# Mutations at the interface of a nanobody with flagellar FliJ

## The starting design

The starting design was a 118-residue nanobody modelled against a helical face and adjoining loop of the flagellar FliJ protein from Fusibacter. All structures and binding effects described here were computed, and none was measured.

Target sequence: MRLDQEEKLKNDLARRVQKRQAILDKMERLKEDLETYSGWVQEGLINGRRMDYREIDQGKKYYRKHIQDLKHALRQAEAEIEHAKAILIEAMKERKVMEKLKENDFQNYIEAFNIADAKVIEEIVNYKNNKKDGDE

Starting nanobody sequence: EVQLVESGGGLVQPGGSLRLSCAASDYTFSTYSMGWYRQAPGKGREFVAAIMRFGVTLYADSVKGRFTISRDNSKNTVYLQMNSLRAEDTAVYYCAAYRTLGGAKFYWGQGTQVTVSS

The two are predicted to dock like this:
Amino acid sequence: MRLDQEEKLKNDLARRVQKRQAILDKMERLKEDLETYSGWVQEGLINGRRMDYREIDQGKKYYRKHIQDLKHALRQAEAEIEHAKAILIEAMKERKVMEKLKENDFQNYIEAFNIADAKVIEEIVNYKNNKKDGDE
Amino acid sequence: EVQLVESGGGLVQPGGSLRLSCAASDYTFSTYSMGWYRQAPGKGREFVAAIMRFGVTLYADSVKGRFTISRDNSKNTVYLQMNSLRAEDTAVYYCAAYRTLGGAKFYWGQGTQVTVSS
Repeated sequence: MRLDQEEKLKNDLARRVQKRQAILDKMERLKEDLETYSGWVQEGLINGRRMDYREIDQGKKYYRKHIQDLKHALRQAEAEIEHAKAILIEAMKERKVMEKLKENDFQNYIEAFNIADAKVIEEIVNYKNNKKDGDE
Repeated sequence: EVQLVESGGGLVQPGGSLRLSCAASDYTFSTYSMGWYRQAPGKGREFVAAIMRFGVTLYADSVKGRFTISRDNSKNTVYLQMNSLRAEDTAVYYCAAYRTLGGAKFYWGQGTQVTVSS
């Protein structure tokens, strides 16, 4: 049950990381498009043609507004990742504590068995050590 | 390399309309910004219009309100709708493709003749 829960949390984190990556990819494409827009503007000016500076300004504002909107979405996606990480870390800590407790219970069982039948256990260990020579 | 083939040029009367098409040879068409230039005899190449990947357009002042650039990524085609044509619009019209990825470079078609005459 705890391992299944961790796997669900890992999958949730992966989805949120993918969402963040999609936002970054779109931001990169918009920035590249603004760069090519600037290239076309420069080509128009180099060829001695009159260009409407209000239209150019509106085009640049379009890119800047949409990039700014994606920056807000990116901050939200990053916050969701940090939250999902914290939940996963707590689940992993709880599993690690339970694994340590189970290991200690096994060691306590062996110690209790050793105290009650130390002679018998010593004979079994001695027999296994002597048999080790032909085991290979 | 993207290959560009223009079509739709011809002879038209003043005030008339033409629609130019430019087909691209490459399925990566959607990664390019596209545009049109023109060159009249004895004159330099001049910018006409461009359309970005995200649909933002840019026009030379001389064609604004008369020409409309558009693109159809599913057909790898850019269009120039030319209305209210004037004698000064007579030129060879060239399709152009541009992107900054892999080095900023313009790619050009071979051109299509547009003649506006009575």

Residues are numbered sequentially along each chain, not by an antibody scheme. Target W40 lay among binder S33, Y37, F47, A50, M52, L58, Y98 and F106. To one side, the binder's CDR2 reached target D33, Y37, Y62 and Y63. To the other, charged framework residues paired with target R49, R50, D52 and E55.

## V to I at position 56

Mutating V to I at position 56 greatly loosened the predicted grip. The valine had rested against target Y37, Y62 and Y63, whereas the mutant could not be placed reliably. That aromatic cluster may have lacked room for another carbon.

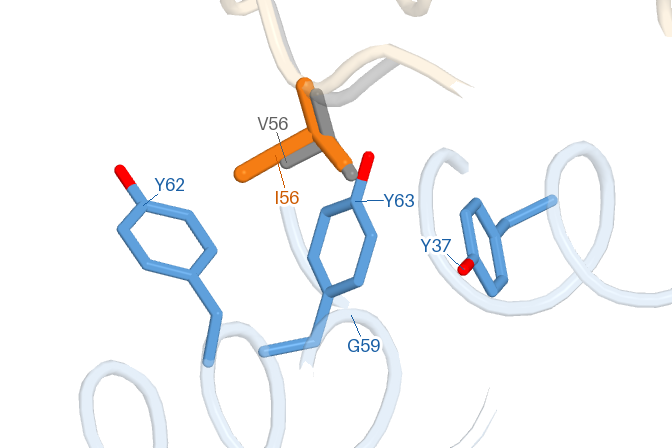
V to I at position 56, with the old side chain gray, the new one orange, and target Y37, G59, Y62 and Y63 blue. Here and below, any dashes link polar atoms that lie close in one sampled model; a bond that most other predictions lack is treated as absent in the text.

## F to Y at position 106

Under F to Y at position 106, predicted affinity hardly moved, and the mutation was not kept. The ring still met target W40 and now hydrogen-bonded to E43. Losses elsewhere may have offset this: binder S33's hydrogen bond and binder Y37's packing with target W40, and binder F47's contact with target M51.

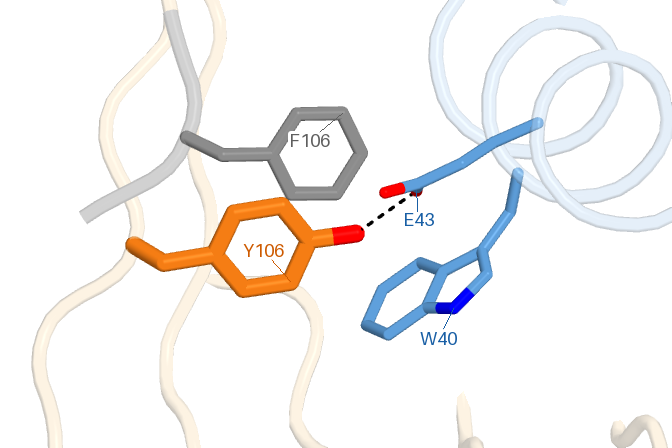
F to Y at position 106, beside target W40 and E43.

## F to M at position 54

F to M at position 54 hindered predicted binding. Methionine kept contact with target L30 and D33 but not R29, and binder R53 lost its backbone hydrogen bond to target D33. A flat ring probably covered this surface better than a flexible chain.

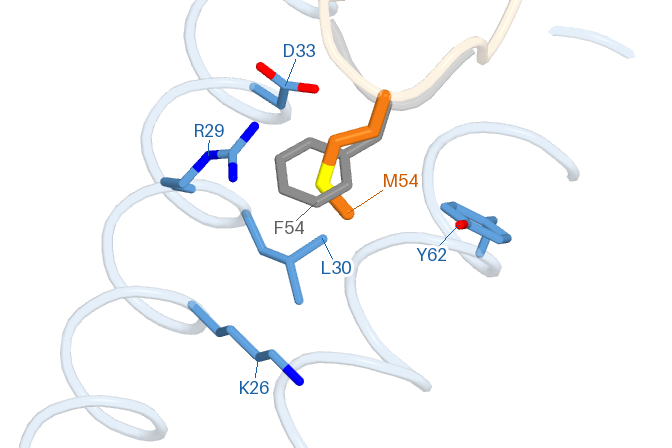
F to M at position 54, near target R29, L30 and D33.

## S to H at position 33, G to S at 35, R to K at 53, Y to V at 59

Together, these four mutations sharply loosened the modelled grip and left no dependable pose. Binder S33 had hydrogen-bonded to target W40, with binder G35 just within reach of it, while the other two residues had met target E32, D33 and E55. Crowding near the tryptophan was plausible, but no single cause was isolated.

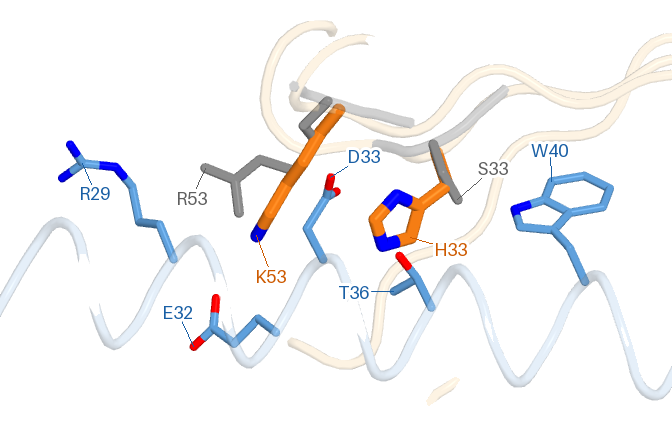
R to K at position 53 and S to H at 33, overlaid on the earlier pose with target R29, E32, D33, T36 and W40.

## Y to F at position 98

With Y to F at position 98, computed affinity fell steeply. The tyrosine had lain against target T36 and W40, and without its hydroxyl the binder's placement became uncertain. No hydrogen bond had been seen there, so the contacts did not explain the loss.

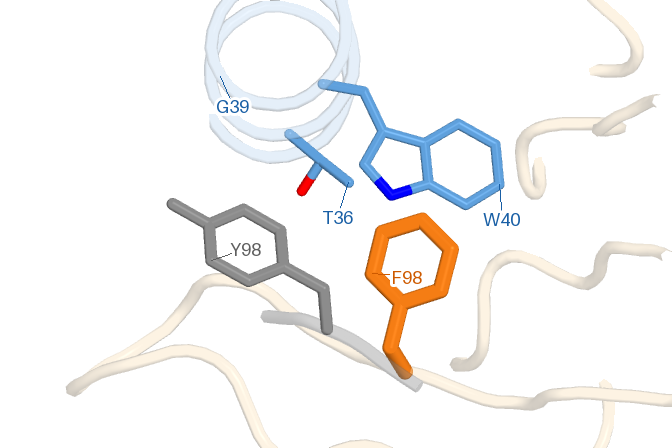
Y to F at position 98, beside target T36, G39 and W40.

## F to A at position 54

F to A at position 54 was predicted to hinder binding. Its backbone hydrogen bond to target D33 survived, but its packing against target R29, L30 and D33 vanished. As with methionine, the result suggested that the ring's coverage mattered.

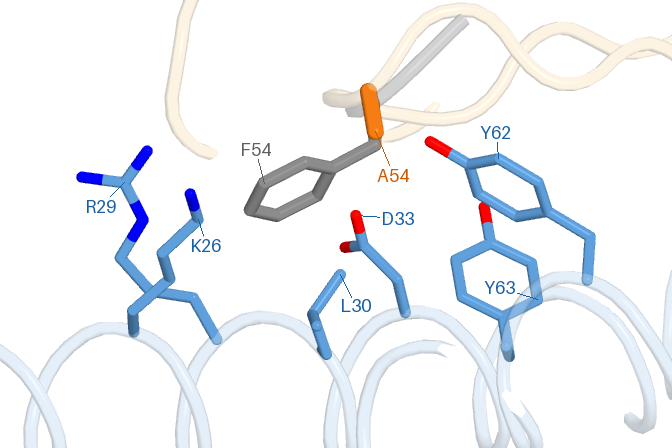
F to A at position 54, near target R29, L30 and D33.

## Y to V at position 59

Changing Y to V at position 59 alone loosened the predicted grip. The backbone still bonded to target E55, but binder D61 lost its packing and backbone hydrogen bond with target R50. The tyrosine may have helped position the neighbouring framework.

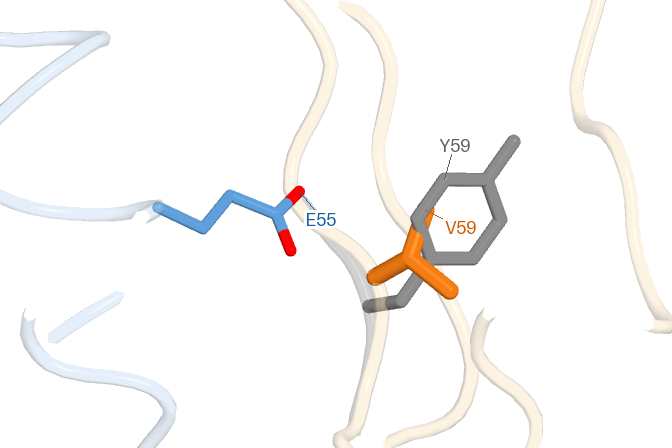
Y to V at position 59, beside target E55.

## S to T at position 33, R to Q at 53, L to Y at 58, Y to E at 59

Under these four mutations, predicted affinity dropped far, and no convincing complex emerged. Binder L58 had fitted among target Y37, W40, V41 and M51, where tyrosine may have been too bulky. The new glutamate might also have repelled target E55, though the effects could not be separated.

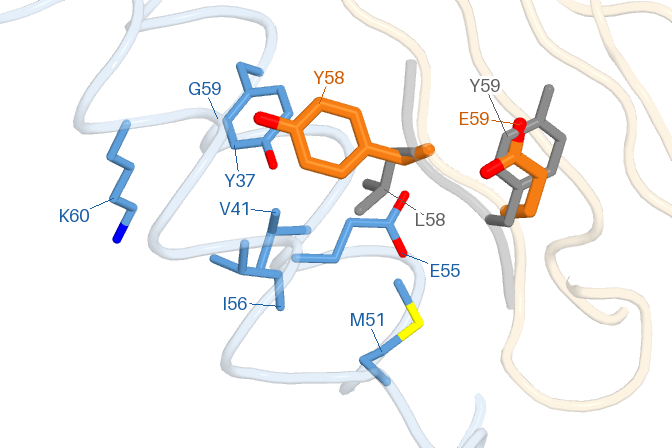
L to Y at position 58 and Y to E at 59, overlaid on the earlier pose with target Y37, V41, M51 and E55.

## T to Y at position 57

T to Y at position 57 hindered modelled binding. Threonine had only grazed target Y37 and E55, and tyrosine grazed just the former. The larger ring gained no packing of its own, but the contacts gave no clear reason for the decline.

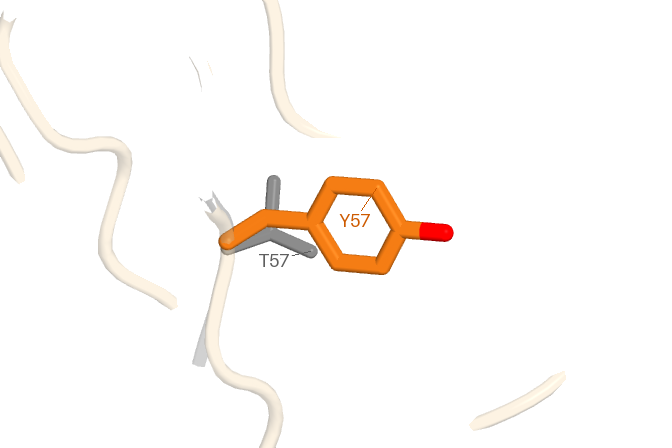
T to Y at position 57, with no target residue near enough to draw.

## R to K at position 53

Mutating R to K at position 53 tightened the predicted grip, and this design replaced the start as the running best. Arginine had formed a salt bridge with target E32 but lay near the like-charged target R29. Lysine did neither, instead packing against target D33 while keeping the backbone hydrogen bond to it. Relief of repulsion may have outweighed the lost bridge.

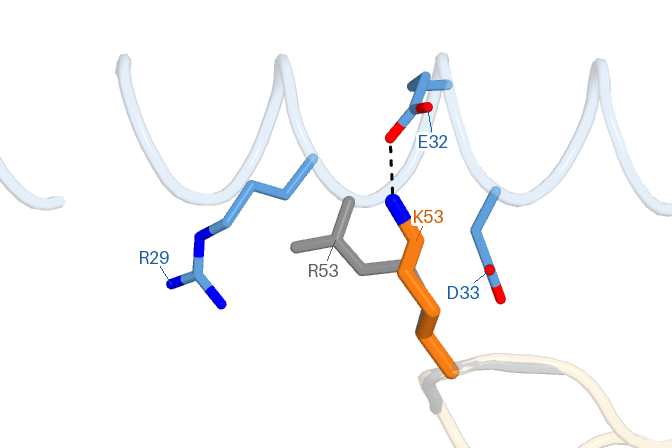
R to K at position 53, near target R29, E32 and D33.

## K to G at position 53, L to M at 58, T to S at 100, F to R at 106

Under this combination, computed affinity rose, and all four mutations entered the running best. Binder G53 kept the backbone bond to target D33, and binder M58 retained target Y37, W40 and V41 but lost M51. Where threonine had by then made only glancing contact, binder S100 packed against target E35 and hydrogen-bonded to T36. Binder R106 stayed against target W40 and added a salt bridge to E43. The new polar contacts may have helped, but no mutation could be credited alone.

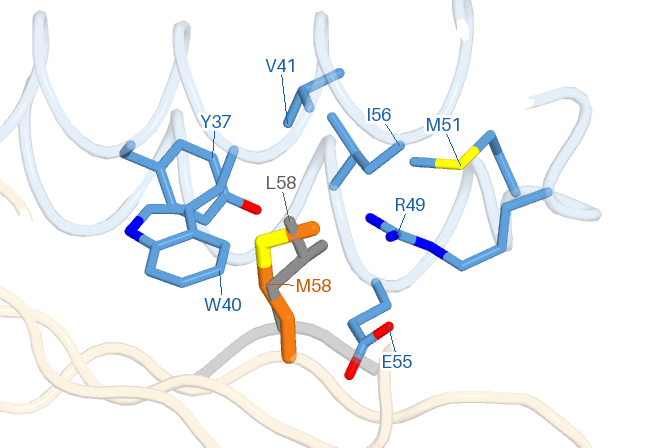
L to M at position 58, among target Y37, W40, V41 and M51.

## A to V at position 50, F to N at 54, R to Y at 99, S to D at 100

These mutations severely hindered predicted binding, leaving the pose unresolved. Binder A50 had touched target W40, and binder F54 had covered target K26, R29, L30 and D33, while binder R99 was peripheral. Crowding by valine, loss of the ring, or an aspartate beside target E35 could each have contributed.

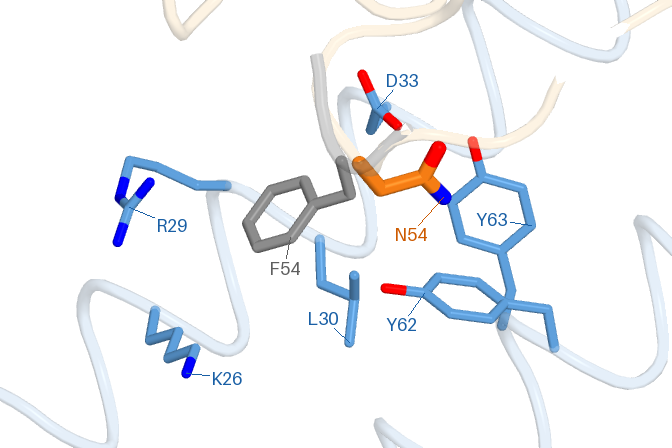
F to N at position 54, overlaid on the earlier pose with target K26, R29, L30 and D33.

## S to G at position 33

Changing S to G at position 33 tightened the modelled grip and was carried forward. Serine had packed against and hydrogen-bonded to target W40, whereas glycine scarcely reached it. Binder Y59 regained a backbone bond to target E55, but salt bridges to target E55 and E43 disappeared. The contacts did not readily explain the gain, although extra room may have let the helix settle better.

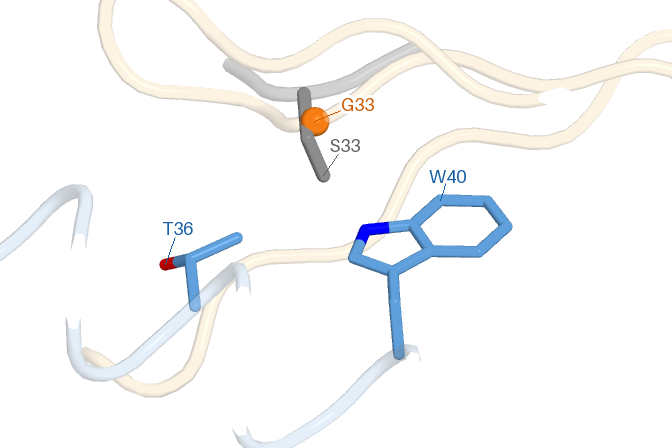
S to G at position 33, beside target T36 and W40.

## G to Y at position 33, F to W at 54, V to T at 56, R to G at 99

With these four mutations, predicted affinity fell far below that of the running best, and no reliable placement remained. They added bulk beside target W40, enlarged the ring facing target L30 and Y62, and put a hydroxyl among the target's tyrosines. Any of these could have spoiled the fit.

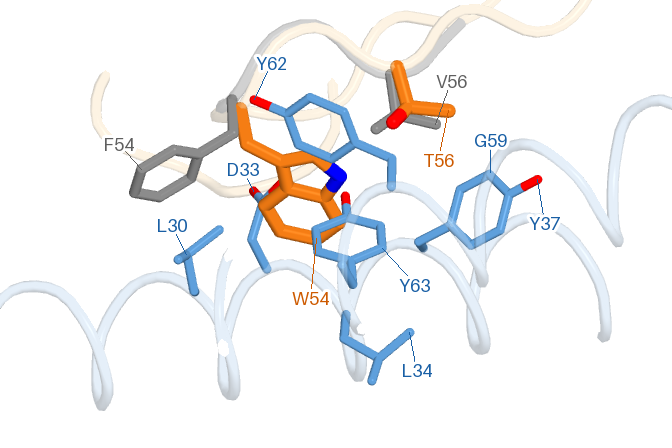
F to W at position 54 and V to T at 56, overlaid on the earlier pose with target L30, Y37, Y62 and Y63.

## G to N at position 33, M to L at 52, Y to E at 98, S to Y at 100

This set greatly hindered computed binding and gave no trustworthy complex. Binder M52 and Y98 had both pressed against target T36 and W40, with the small residues at 33 and 100 nearby. Adding branching, charge and bulk at once probably disrupted that packing.

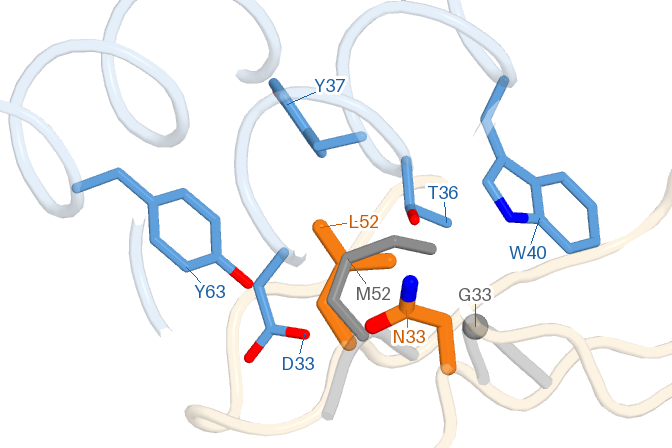
M to L at position 52 and G to N at 33, near target T36, Y37 and W40.

## G to Y at position 33, Y to S at 98, R to N at 99, R to Y at 106

Altered in these four places, the binder had a much looser predicted grip and no settled pose. Binder Y98 had covered target T36, G39 and W40, and binder R106 had met target W40 and E43. Serine probably could not replace the ring, and tyrosine at 33 may have crowded the site.

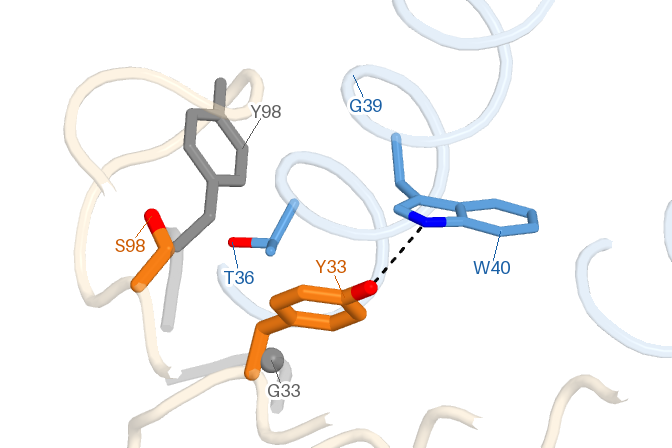
G to Y at position 33 and Y to S at 98, beside target T36, G39 and W40.

## L to Y at position 101

Under L to Y at position 101, predicted affinity stayed about level, and leucine was retained. Both side chains rested on target E32, although binder Y98 lost contact with target T36 in the mutant. The ring appeared to offer no advantage.

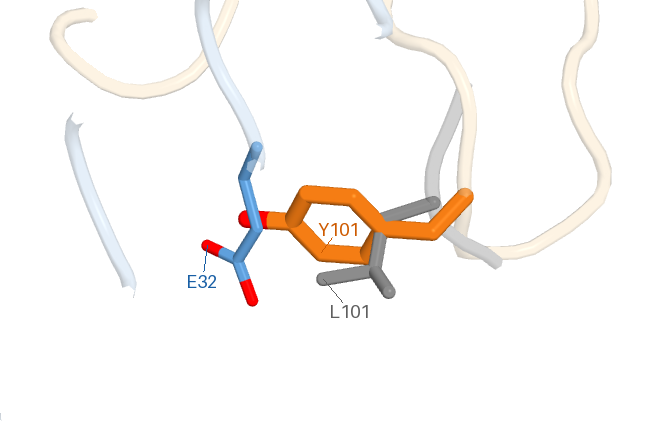
L to Y at position 101, beside target E32.

## The resulting design and the target's preferences

The best design carried S to G at position 33, R to G at 53, L to M at 58, T to S at 100 and F to R at 106. It was predicted to bind far better than the start, with a confidently modelled interface.

Final nanobody sequence: EVQLVESGGGLVQPGGSLRLSCAASDYTFSTYGMGWYRQAPGKGREFVAAIMGFGVTMYADSVKGRFTISRDNSKNTVYLQMNSLRAEDTAVYYCAAYRSLGGAKRYWGQGTQVTVSS

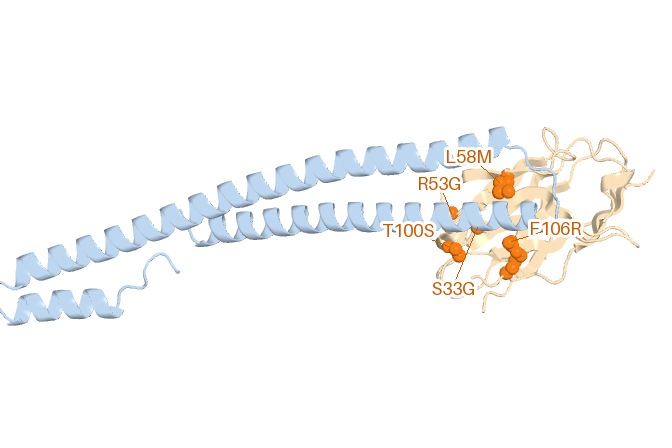
The final complex, with the target pale blue, the binder pale orange, and side chains differing from the start as orange spheres.

The predictions favored enclosing target W40 with binder Y37, F47, A50, M52, M58, Y98 and R106, with glycine at 33 leaving room beside it. Single mutations supported phenylalanine at binder position 54 over methionine or alanine, valine at 56 over isoleucine among the target's tyrosines, and tyrosine at 98 over phenylalanine. They also supported keeping binder T57 and Y59.

Around this core, the favored design bonded to target D33 through the backbone at 53 and 54, needing no side chain at 53. It set a small serine at 100 against target E35 and T36, and paired binder D61 and K64 with target R50 and D52. The predictions disfavored arginine at 53, close to target R29. They also argued against larger residues at 33 and acidic ones at 59, 98 or 100, although that evidence came only from combined mutations.